The surface this nanobody covers on its target, a HEPN domain-containing protein from Pyrobaculum, is mostly helical. It brings together stretches from both ends of the chain and mixes hydrophobic side chains with polar and charged ones.

Target sequence: MPPVHPKWLERHVRHMEEALRGAERGDAQWACYNAYVAVRALLMGLQGYDPYAPLPLLTALPSLVKKVVGNPAEGVLECAYCLERRLHDPDAVKCVKCADVISQALFPASTQWAR

Starting nanobody: QVQLVESGGGLVQPGGSLRLSCAASGFTFTSYTIRAMGWFRQAPGQGLEAVAAISLITGITYYADSVKGRFTISRDNSKNTLYLQMNSLRAEDTAVYYCAAARVPALSLPQYFDYWGQGTLVTVSS

Predicted starting complex, target first:
């Protein structure tokens, strides 16, 4: 797996921290927004996108996950749909959980997982 | 402040067993701030090798081929402690063993581990 630019990793981590803080204080909208952005940051990094370039037009999250992972497990794809839907119908616990499931799949050293 | 403290290293005969412990502070295993933990080792004159790791989110584990069937990673959330049970030890297992923690769910790539313990020496010798 190609290395992710440190700026994308920093953005992922900081937004996940904000998502967790939002969940802790009951701010579901903030939690879901930050969980979504955290996952997108990781996906951008894995594609080698320049972290200092202007952001591209938004591709739907499930499509972006398929593009990066290829053949994502059903649960991973379901989490991508969930995280995008929850921007408009927030549920802090679901958003954080879905972000974790997707993030886990994005570090796919799959031979390491199977063993 | 995240801190990781290893213990349980020592001198052991080939074929023997040791259990390493890694006491974590500054976070809890169930808070999601740390998403993976693992054990790395470095033998004299060699590079760093991933030994075993576990996702704190999913429980999925990684083991290096050289240790599969002999080593077992586990955790105790109530004690905030990570373990490595090492059985059937061999001379080539001699190394300094490090506990490490990652804010991303990477299991074998040391560049993604943000926090490291000071290490505990394991010597396997007759």
């Amino acid at each position: 797996m190609p290395p992710v630019h440190p700026k994308w990793l920093e953005r992922h981590v900081r937004h996940m921290e904000e998502a967790l803080r939002g969940a802790e204080r009951g701010d579901a909208q903030w939690a879901c927004y930050n969980a979504y952005v955290a996952v997108r940051a990781l996906l951008m990094g894995l594609q080698g996108y320049d972290p200092y370039a202007p952001l591209p037009l938004l591709t739907a999250l499930p499509s972006l996950v398929k593009k990066v992972v290829g053949n994502p497990a059903e649960g991973v794809l379901e989490c991508a749909y969930c995280l995008e839907r929850r921007l408009h119908d927030p549920d802090a616990v679901k958003c954080v959980k879905c972000a974790d499931v997707i993030s886990q799949a994005l570090f796919p050293a799959s031979t390491q997982w199977a063993r | 402040q995240v801190q990781l403290v290893e213990s349980g290293g020592g001198l052991v005969q080939p074929g023997g067993s040791l259990r390493l412990s890694c006491a974590a502070s500054g976070f809890t295993f169930t808070s999601y701030t740390i998403r993976a933990m693992g054990w790395f080792r470095q033998a004299p004159g060699q590079g760093l090798e991933a030994v075993a790791a576990i996702s704190l989110i999913t429980g999925i584990t990684y083991y290096a081929d050289s240790v599969k069937g002999r080593f077992t990673i586990s955790r105790d959330n109530s004690k905030n402690t990570l373990y490595l049970q090492m059985n059937s030890l061999r001379a080539e297992d001699t190394a300094v063993y490090y506990c490490a923690a990652a804010r991303v769910p990477a299991l074998s790539l040391p560049q993604y581990f943000d926090y490291w313990g000071q290490g505990t020496l394991v010597t396997v010798s007759s």

Numbering is sequential along each chain and follows no antibody scheme. All structures and outcomes are computed rather than measured, with each effect judged by comparing predicted interfaces.

At the start, the binder's Arg35 in CDR1 forms a salt bridge with target Asp100, hydrogen-bonds to target His12 and lies against target Met16. Binder Tyr32 meets target Leu20, and Ile57 in CDR2 rests on target Asp100. Much of CDR3 gathers around target Phe107.

## Mutant 1: F113Y

Q: What does F113Y do by adding a hydroxyl to a CDR3 ring?

A: Predicted affinity increases, and this mutant becomes the current lead. Neither ring touches the target consistently. Elsewhere, the backbone of binder Pro105 gains a hydrogen bond to target Gln104 and binder Tyr112 reaches target Met1, while binder Arg35 leaves target His12 and Met16. The benefit may be indirect, but these contacts do not establish its cause.

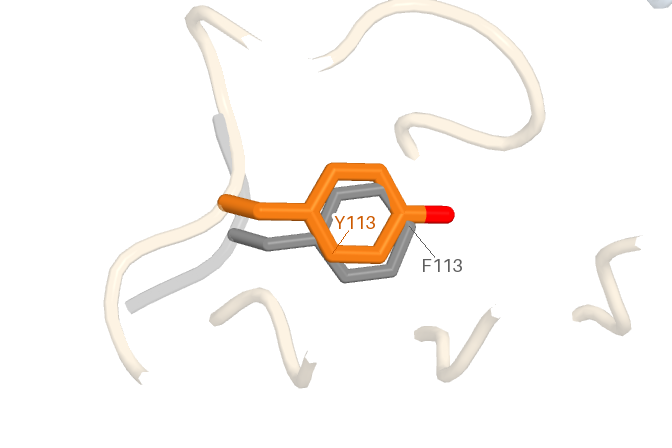
F113Y is shown with the old side chain gray and the new one orange; target residues, blue in the close-ups, are too distant to appear here. Throughout, dashed lines are the polar contacts of just the one model drawn; the text counts only contacts that most of the models share.

## Mutant 2: R103G, L107V, Y112E

Q: How does CDR3 respond to R103G, L107V and Y112E together?

A: The result is a large predicted loss, with no reliable placement of the binder. In the current lead, binder Arg103 touches target Val13 and binder Leu107 touches target Ala109. Binder Tyr112 lies against target Met1, Val4, Leu9 and Phe107 and hydrogen-bonds to the Val4 backbone. A charged glutamate probably suits that hydrophobic patch poorly, though the blame cannot be assigned to one replacement.

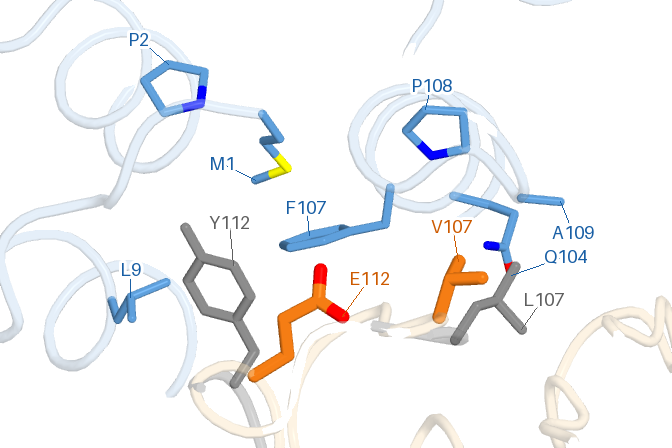
Y112E and L107V are laid onto the earlier pose near target Met1, Leu9, Phe107 and Ala109.

## Mutant 3: A36S

Q: What follows from A36S in CDR1?

A: Predicted binding is much weaker. Binder Ala36 has no steady contact with the target, and the serine mutant cannot be positioned with confidence. Serine adds only a hydroxyl, and the contacts leave so large an effect unexplained.

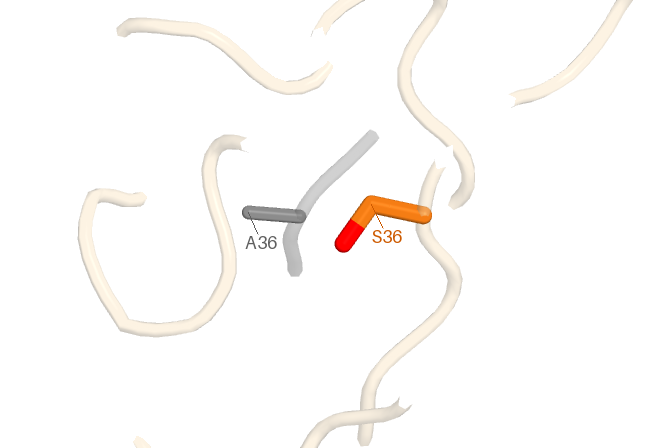
A36S is shown with no target residue near enough to draw.

## Mutant 4: S108R

Q: What happens when S108R puts a long, positive side chain in CDR3?

A: The mutant underperforms in silico. The serine only grazes target Ala109, and the arginine only grazes target Pro108, finding no partner for its charge. The binder shifts, so that its Arg35 regains target His12 and Met16 and its Ser55 bonds to target Asp100. However, binder Ser55, Thr58 and the Pro105 backbone lose their hydrogen bonds to target Gln104, which may outweigh those additions.

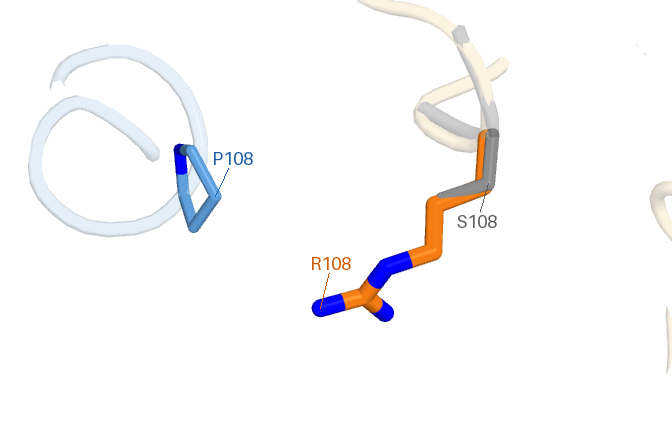
S108R appears beside target Pro108, with the old binder laid onto the new pose.

## Mutant 5: I57Y

Q: How does an aromatic ring in CDR2, from I57Y, compare?

A: Predicted affinity is essentially unchanged, so the current lead stays. Isoleucine contacts target Asp100, and tyrosine extends to target Val96 and Lys97 as well. The pose moves, restoring binder Arg35 to target His12 and Met16 but breaking the bond from binder Pro105 to target Gln104. Broader contact need not make a better interface.

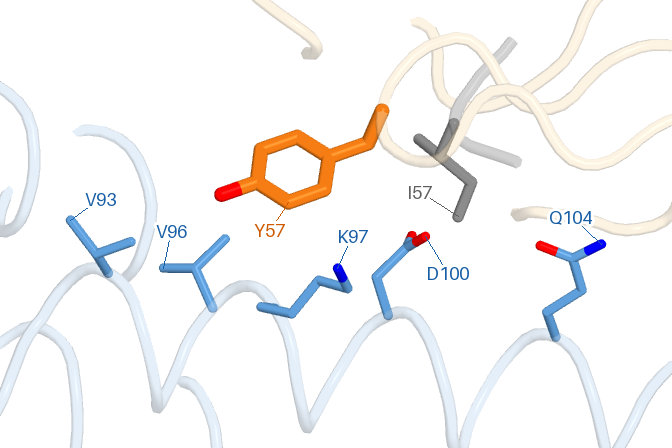
I57Y is shown among target Val93, Val96, Lys97, Asp100 and Gln104.

## Mutant 6: Y32I, A36S, T58S

Q: What comes of combining Y32I and A36S in CDR1 with T58S in CDR2?

A: They give a large predicted gain, and all three pass into the current lead. Where binder Tyr32 had only brushed target Leu20, isoleucine nestles against target Glu17, Leu20 and Arg21. Binder Ser36 hydrogen-bonds to target Gln104, which the alanine side chain could not do. Binder Thr58 had bonded to that glutamine, whereas Ser58 engages target Asp100 through both backbone and side chain, offering donors well suited to a carboxylate.

In the shifted pose, binder Ser55 also moves its hydrogen bond from target Gln104 to Asp100, and binder Arg35 recovers target His12 and Met16. Binder Arg103 leaves target Val13, and binder Pro105 loses its bond to target Gln104. Since A36S alone is a large predicted loss, its effect appears to depend on the accompanying replacements.

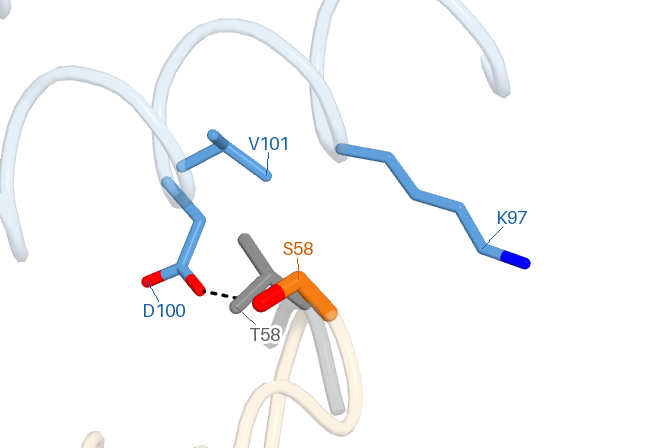
T58S is shown near target Lys97, Asp100 and Val101, with the old binder laid onto the new pose.

## Mutant 7: R35G, S55G, L107I

Q: Where do R35G, S55G and L107I, one in each CDR, take the design?

A: Predicted affinity decreases sharply, and no dependable complex emerges. The glycines remove the Arg35 salt bridge and the Ser55 hydrogen bond that link the binder to target Asp100. L107I reshapes a side chain resting on target Gln104. Losing the aspartate's partners is a plausible cause, but the replacements are not tested separately.

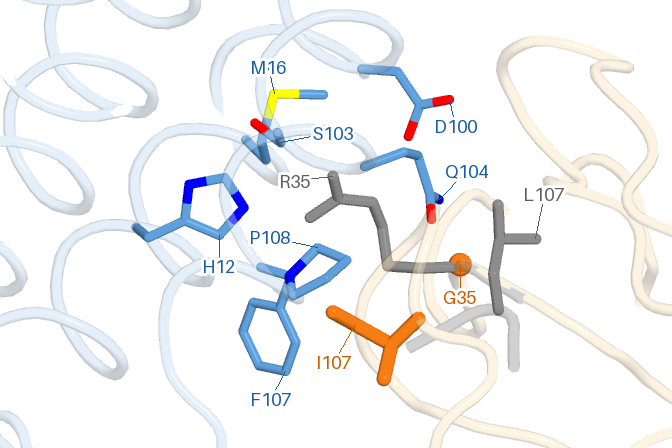
R35G and L107I are overlaid on the earlier pose with target His12, Met16, Asp100 and Gln104.

## Mutant 8: P105R

Q: What is the effect of P105R in CDR3?

A: It is expected to reduce affinity greatly. Binder Pro105 fits against target Ser103, Gln104 and Phe107, while the arginine mutant has no trustworthy pose. Proline is compact and restricts the backbone, so a long, charged substitute may disturb both the fit and the loop's shape.

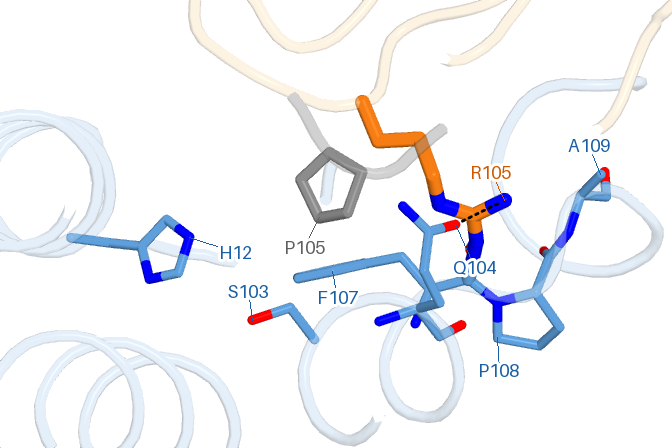
P105R is shown with target His12, Ser103, Gln104 and Phe107.

## Mutant 9: R35Q, S58K, L109V

Q: How do R35Q, S58K and L109V fare across the three CDRs?

A: They underperform badly in silico, leaving the binder's position uncertain. Glutamine cannot keep binder Arg35's salt bridge to target Asp100. Lysine complements that aspartate in charge but probably cannot copy the close hydrogen bonding of binder Ser58. Valine shortens binder Leu109, which covers target Phe107 and Pro108. Any of these could contribute.

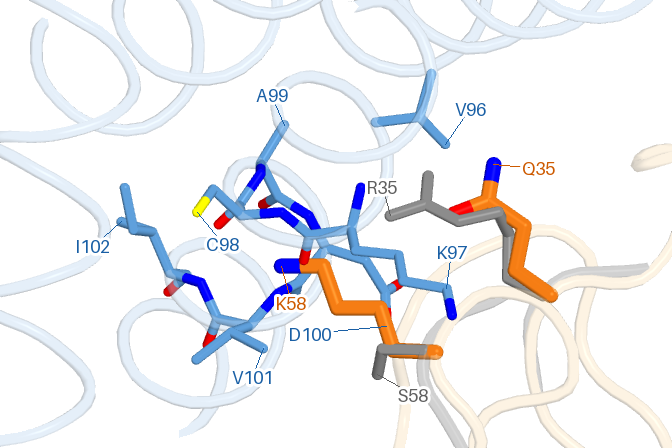
R35Q and S58K are laid onto the earlier pose beside target Val96, Lys97, Asp100 and Val101.

## Mutant 10: L109H

Q: What does L109H, a polar ring in CDR3, bring?

A: It brings a predicted loss. Leucine lies on target Phe107 and Pro108, whereas histidine bonds to the Phe107 backbone and touches target Pro108 and Ala109. Binder Gln111 and Tyr112 gain bonds to the target backbone nearby, but Tyr112 loses those to target Gln112 and Trp113, and binder Ser36 releases target Gln104. The new polar contacts apparently do not repay the lost bonds and hydrophobic packing.

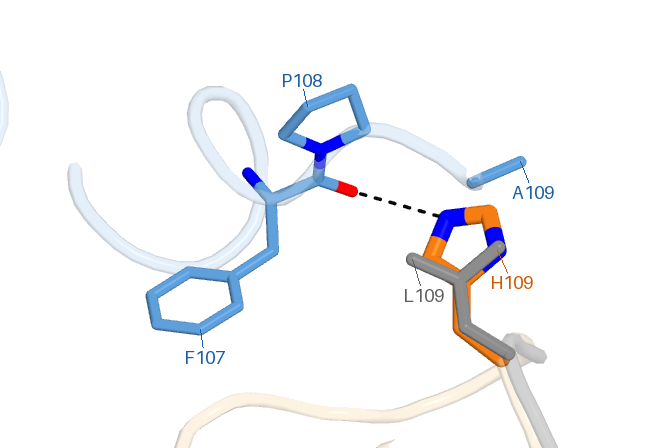
L109H is shown against target Phe107, Pro108 and Ala109.

## Mutant 11: I60L, V104I, A106I

Q: What if I60L in CDR2 joins V104I and A106I in CDR3, all hydrophobic exchanges?

A: Predicted binding is far weaker, and the binding arrangement is unresolved. In the current lead, binder Ile60 meets target Gln104, binder Val104 sits against target Leu9 and Phe107, and binder Ala106 skims target Gln104 and Phe107. Extra bulk in CDR3 may crowd this surface, though I60L could also matter.

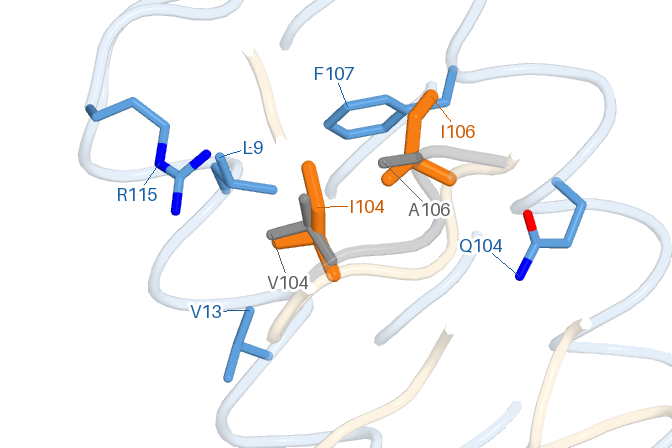
V104I and A106I are placed on the earlier pose near target Leu9, Val13, Gln104 and Phe107.

## Mutant 12: S58T

Q: What happens when S58T returns this CDR2 position to its starting residue?

A: Predicted affinity decreases steeply, and no convincing pose remains. Threonine keeps the hydroxyl, but its extra methyl may obstruct the close approach of binder Ser58 to target Asp100. This reversal isolates the serine as important alongside binder Ile32 and Ser36, although earlier designs accommodate threonine in a different pose.

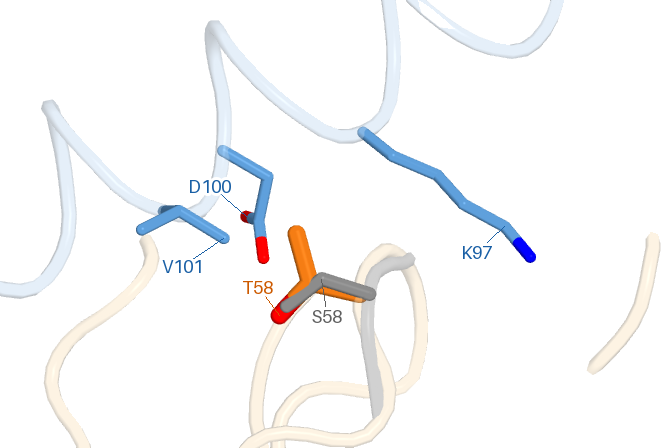
S58T is overlaid on the earlier pose by target Lys97, Asp100 and Val101.

## Mutant 13: L109D

Q: How does a negative charge in CDR3, from L109D, affect the design?

A: It is expected to reduce affinity. Aspartate gives up leucine's contact with target Phe107 and Pro108 and hardly reaches target Ala109. Binder Ile57 picks up target Val96, but binder Ile32 loses target Glu17 and binder Tyr112 loses its bond to target Gln112. Together with L109H, this suggests that the position prefers a nonpolar side chain.

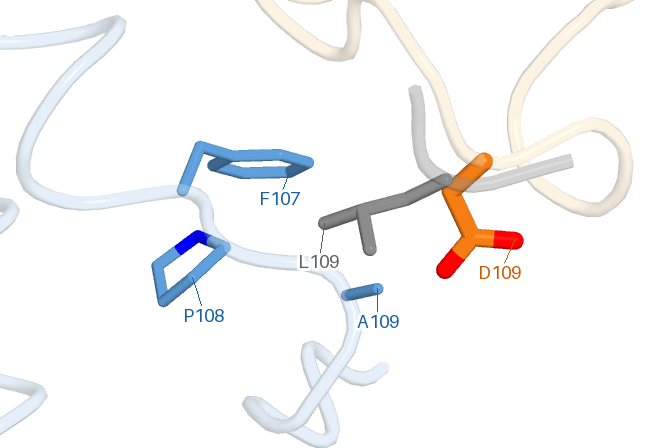
L109D is shown beside target Phe107, Pro108 and Ala109.

## Mutant 14: V104I

Q: What does V104I do in CDR3 on its own?

A: Predicted binding is weaker. Isoleucine keeps valine's contacts with target Leu9 and Phe107 and adds target Arg115, but binder Tyr112 loses hydrogen bonds to the backbone of target Thr111 and Gln112. The larger side chain may nudge the target's tail away from that tyrosine.

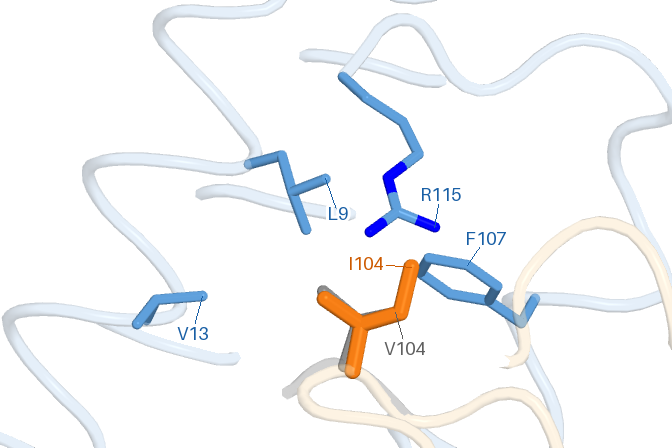
V104I is shown among target Leu9, Val13, Phe107 and Arg115.

## Mutant 15: I60V

Q: What results when I60V trims a carbon from CDR2?

A: The mutant outperforms the current lead in silico and takes its place. Isoleucine leans on target Gln104, while valine meets target Val101, and binder Tyr112 loses contact with target Arg115. Pairing two hydrophobic side chains plausibly accounts for the predicted gain.

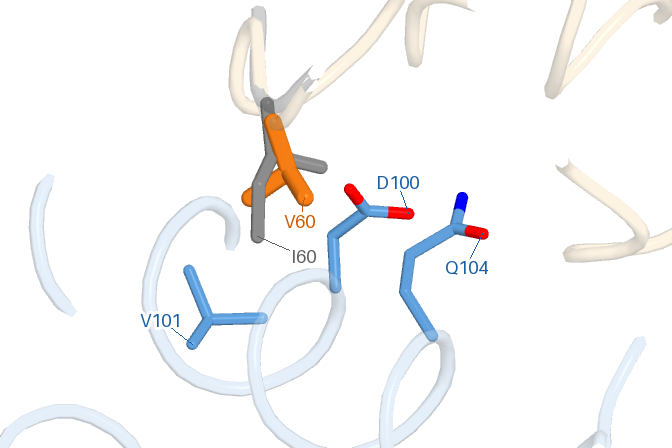
I60V is shown with target Asp100, Val101 and Gln104.

## Mutant 16: P105M

Q: How does P105M, a flexible hydrophobic replacement in CDR3, perform?

A: A large predicted loss follows, and the binder cannot be placed reliably. Methionine might seem suited to proline's site against target Ser103, Gln104 and Phe107, yet it fares poorly, as arginine does. Proline's compact shape or backbone constraint therefore seems to matter beyond hydrophobicity alone.

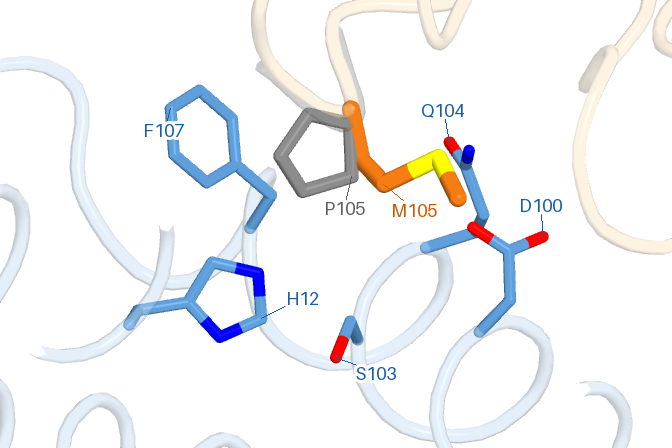
P105M is laid onto the earlier pose near target His12, Ser103, Gln104 and Phe107.

## The resulting design

The best design is mutant 15, which carries Y32I, A36S, T58S, I60V and F113Y. Its interface is modelled with confidence, and its predicted binding is far stronger than that of the starting nanobody.

Final sequence: QVQLVESGGGLVQPGGSLRLSCAASGFTFTSITIRSMGWFRQAPGQGLEAVAAISLISGVTYYADSVKGRFTISRDNSKNTLYLQMNSLRAEDTAVYYCAAARVPALSLPQYYDYWGQGTLVTVSS

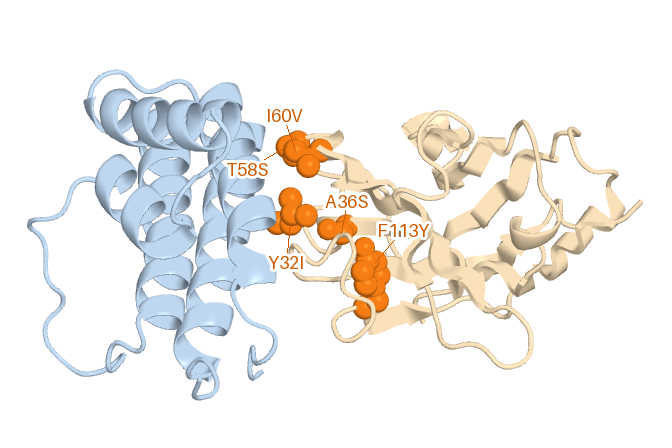
The whole final complex is shown with the target pale blue, the binder pale orange and the side chains that differ from the start as orange spheres.

## What this target wants

At target Asp100 and Gln104, the predictions favor a positive charge supported by small hydrogen-bond donors. Binder Arg35, Ser55 and Ser58 surround the aspartate, while binder Ser36 bonds to the glutamine. The evidence is most direct for Ser58, and Ser36 is favored only in combination. Beside this polar core, modest aliphatic side chains fit well, with binder Ile32 on target Leu20 and binder Val60 on target Val101.

Around target Phe107, the predictions favor closely fitted hydrophobic residues in the binder: valine at 104, proline at 105, leucine at 109 and tyrosine at 112, which also bonds to the backbone of the target's tail. Binder Asp114 adds a salt bridge to target Arg115. In this pose, the predictions argue against stripping away the partners of target Asp100, enlarging binder positions 58 or 104, exchanging binder Pro105 for a long side chain, or making binder position 109 polar.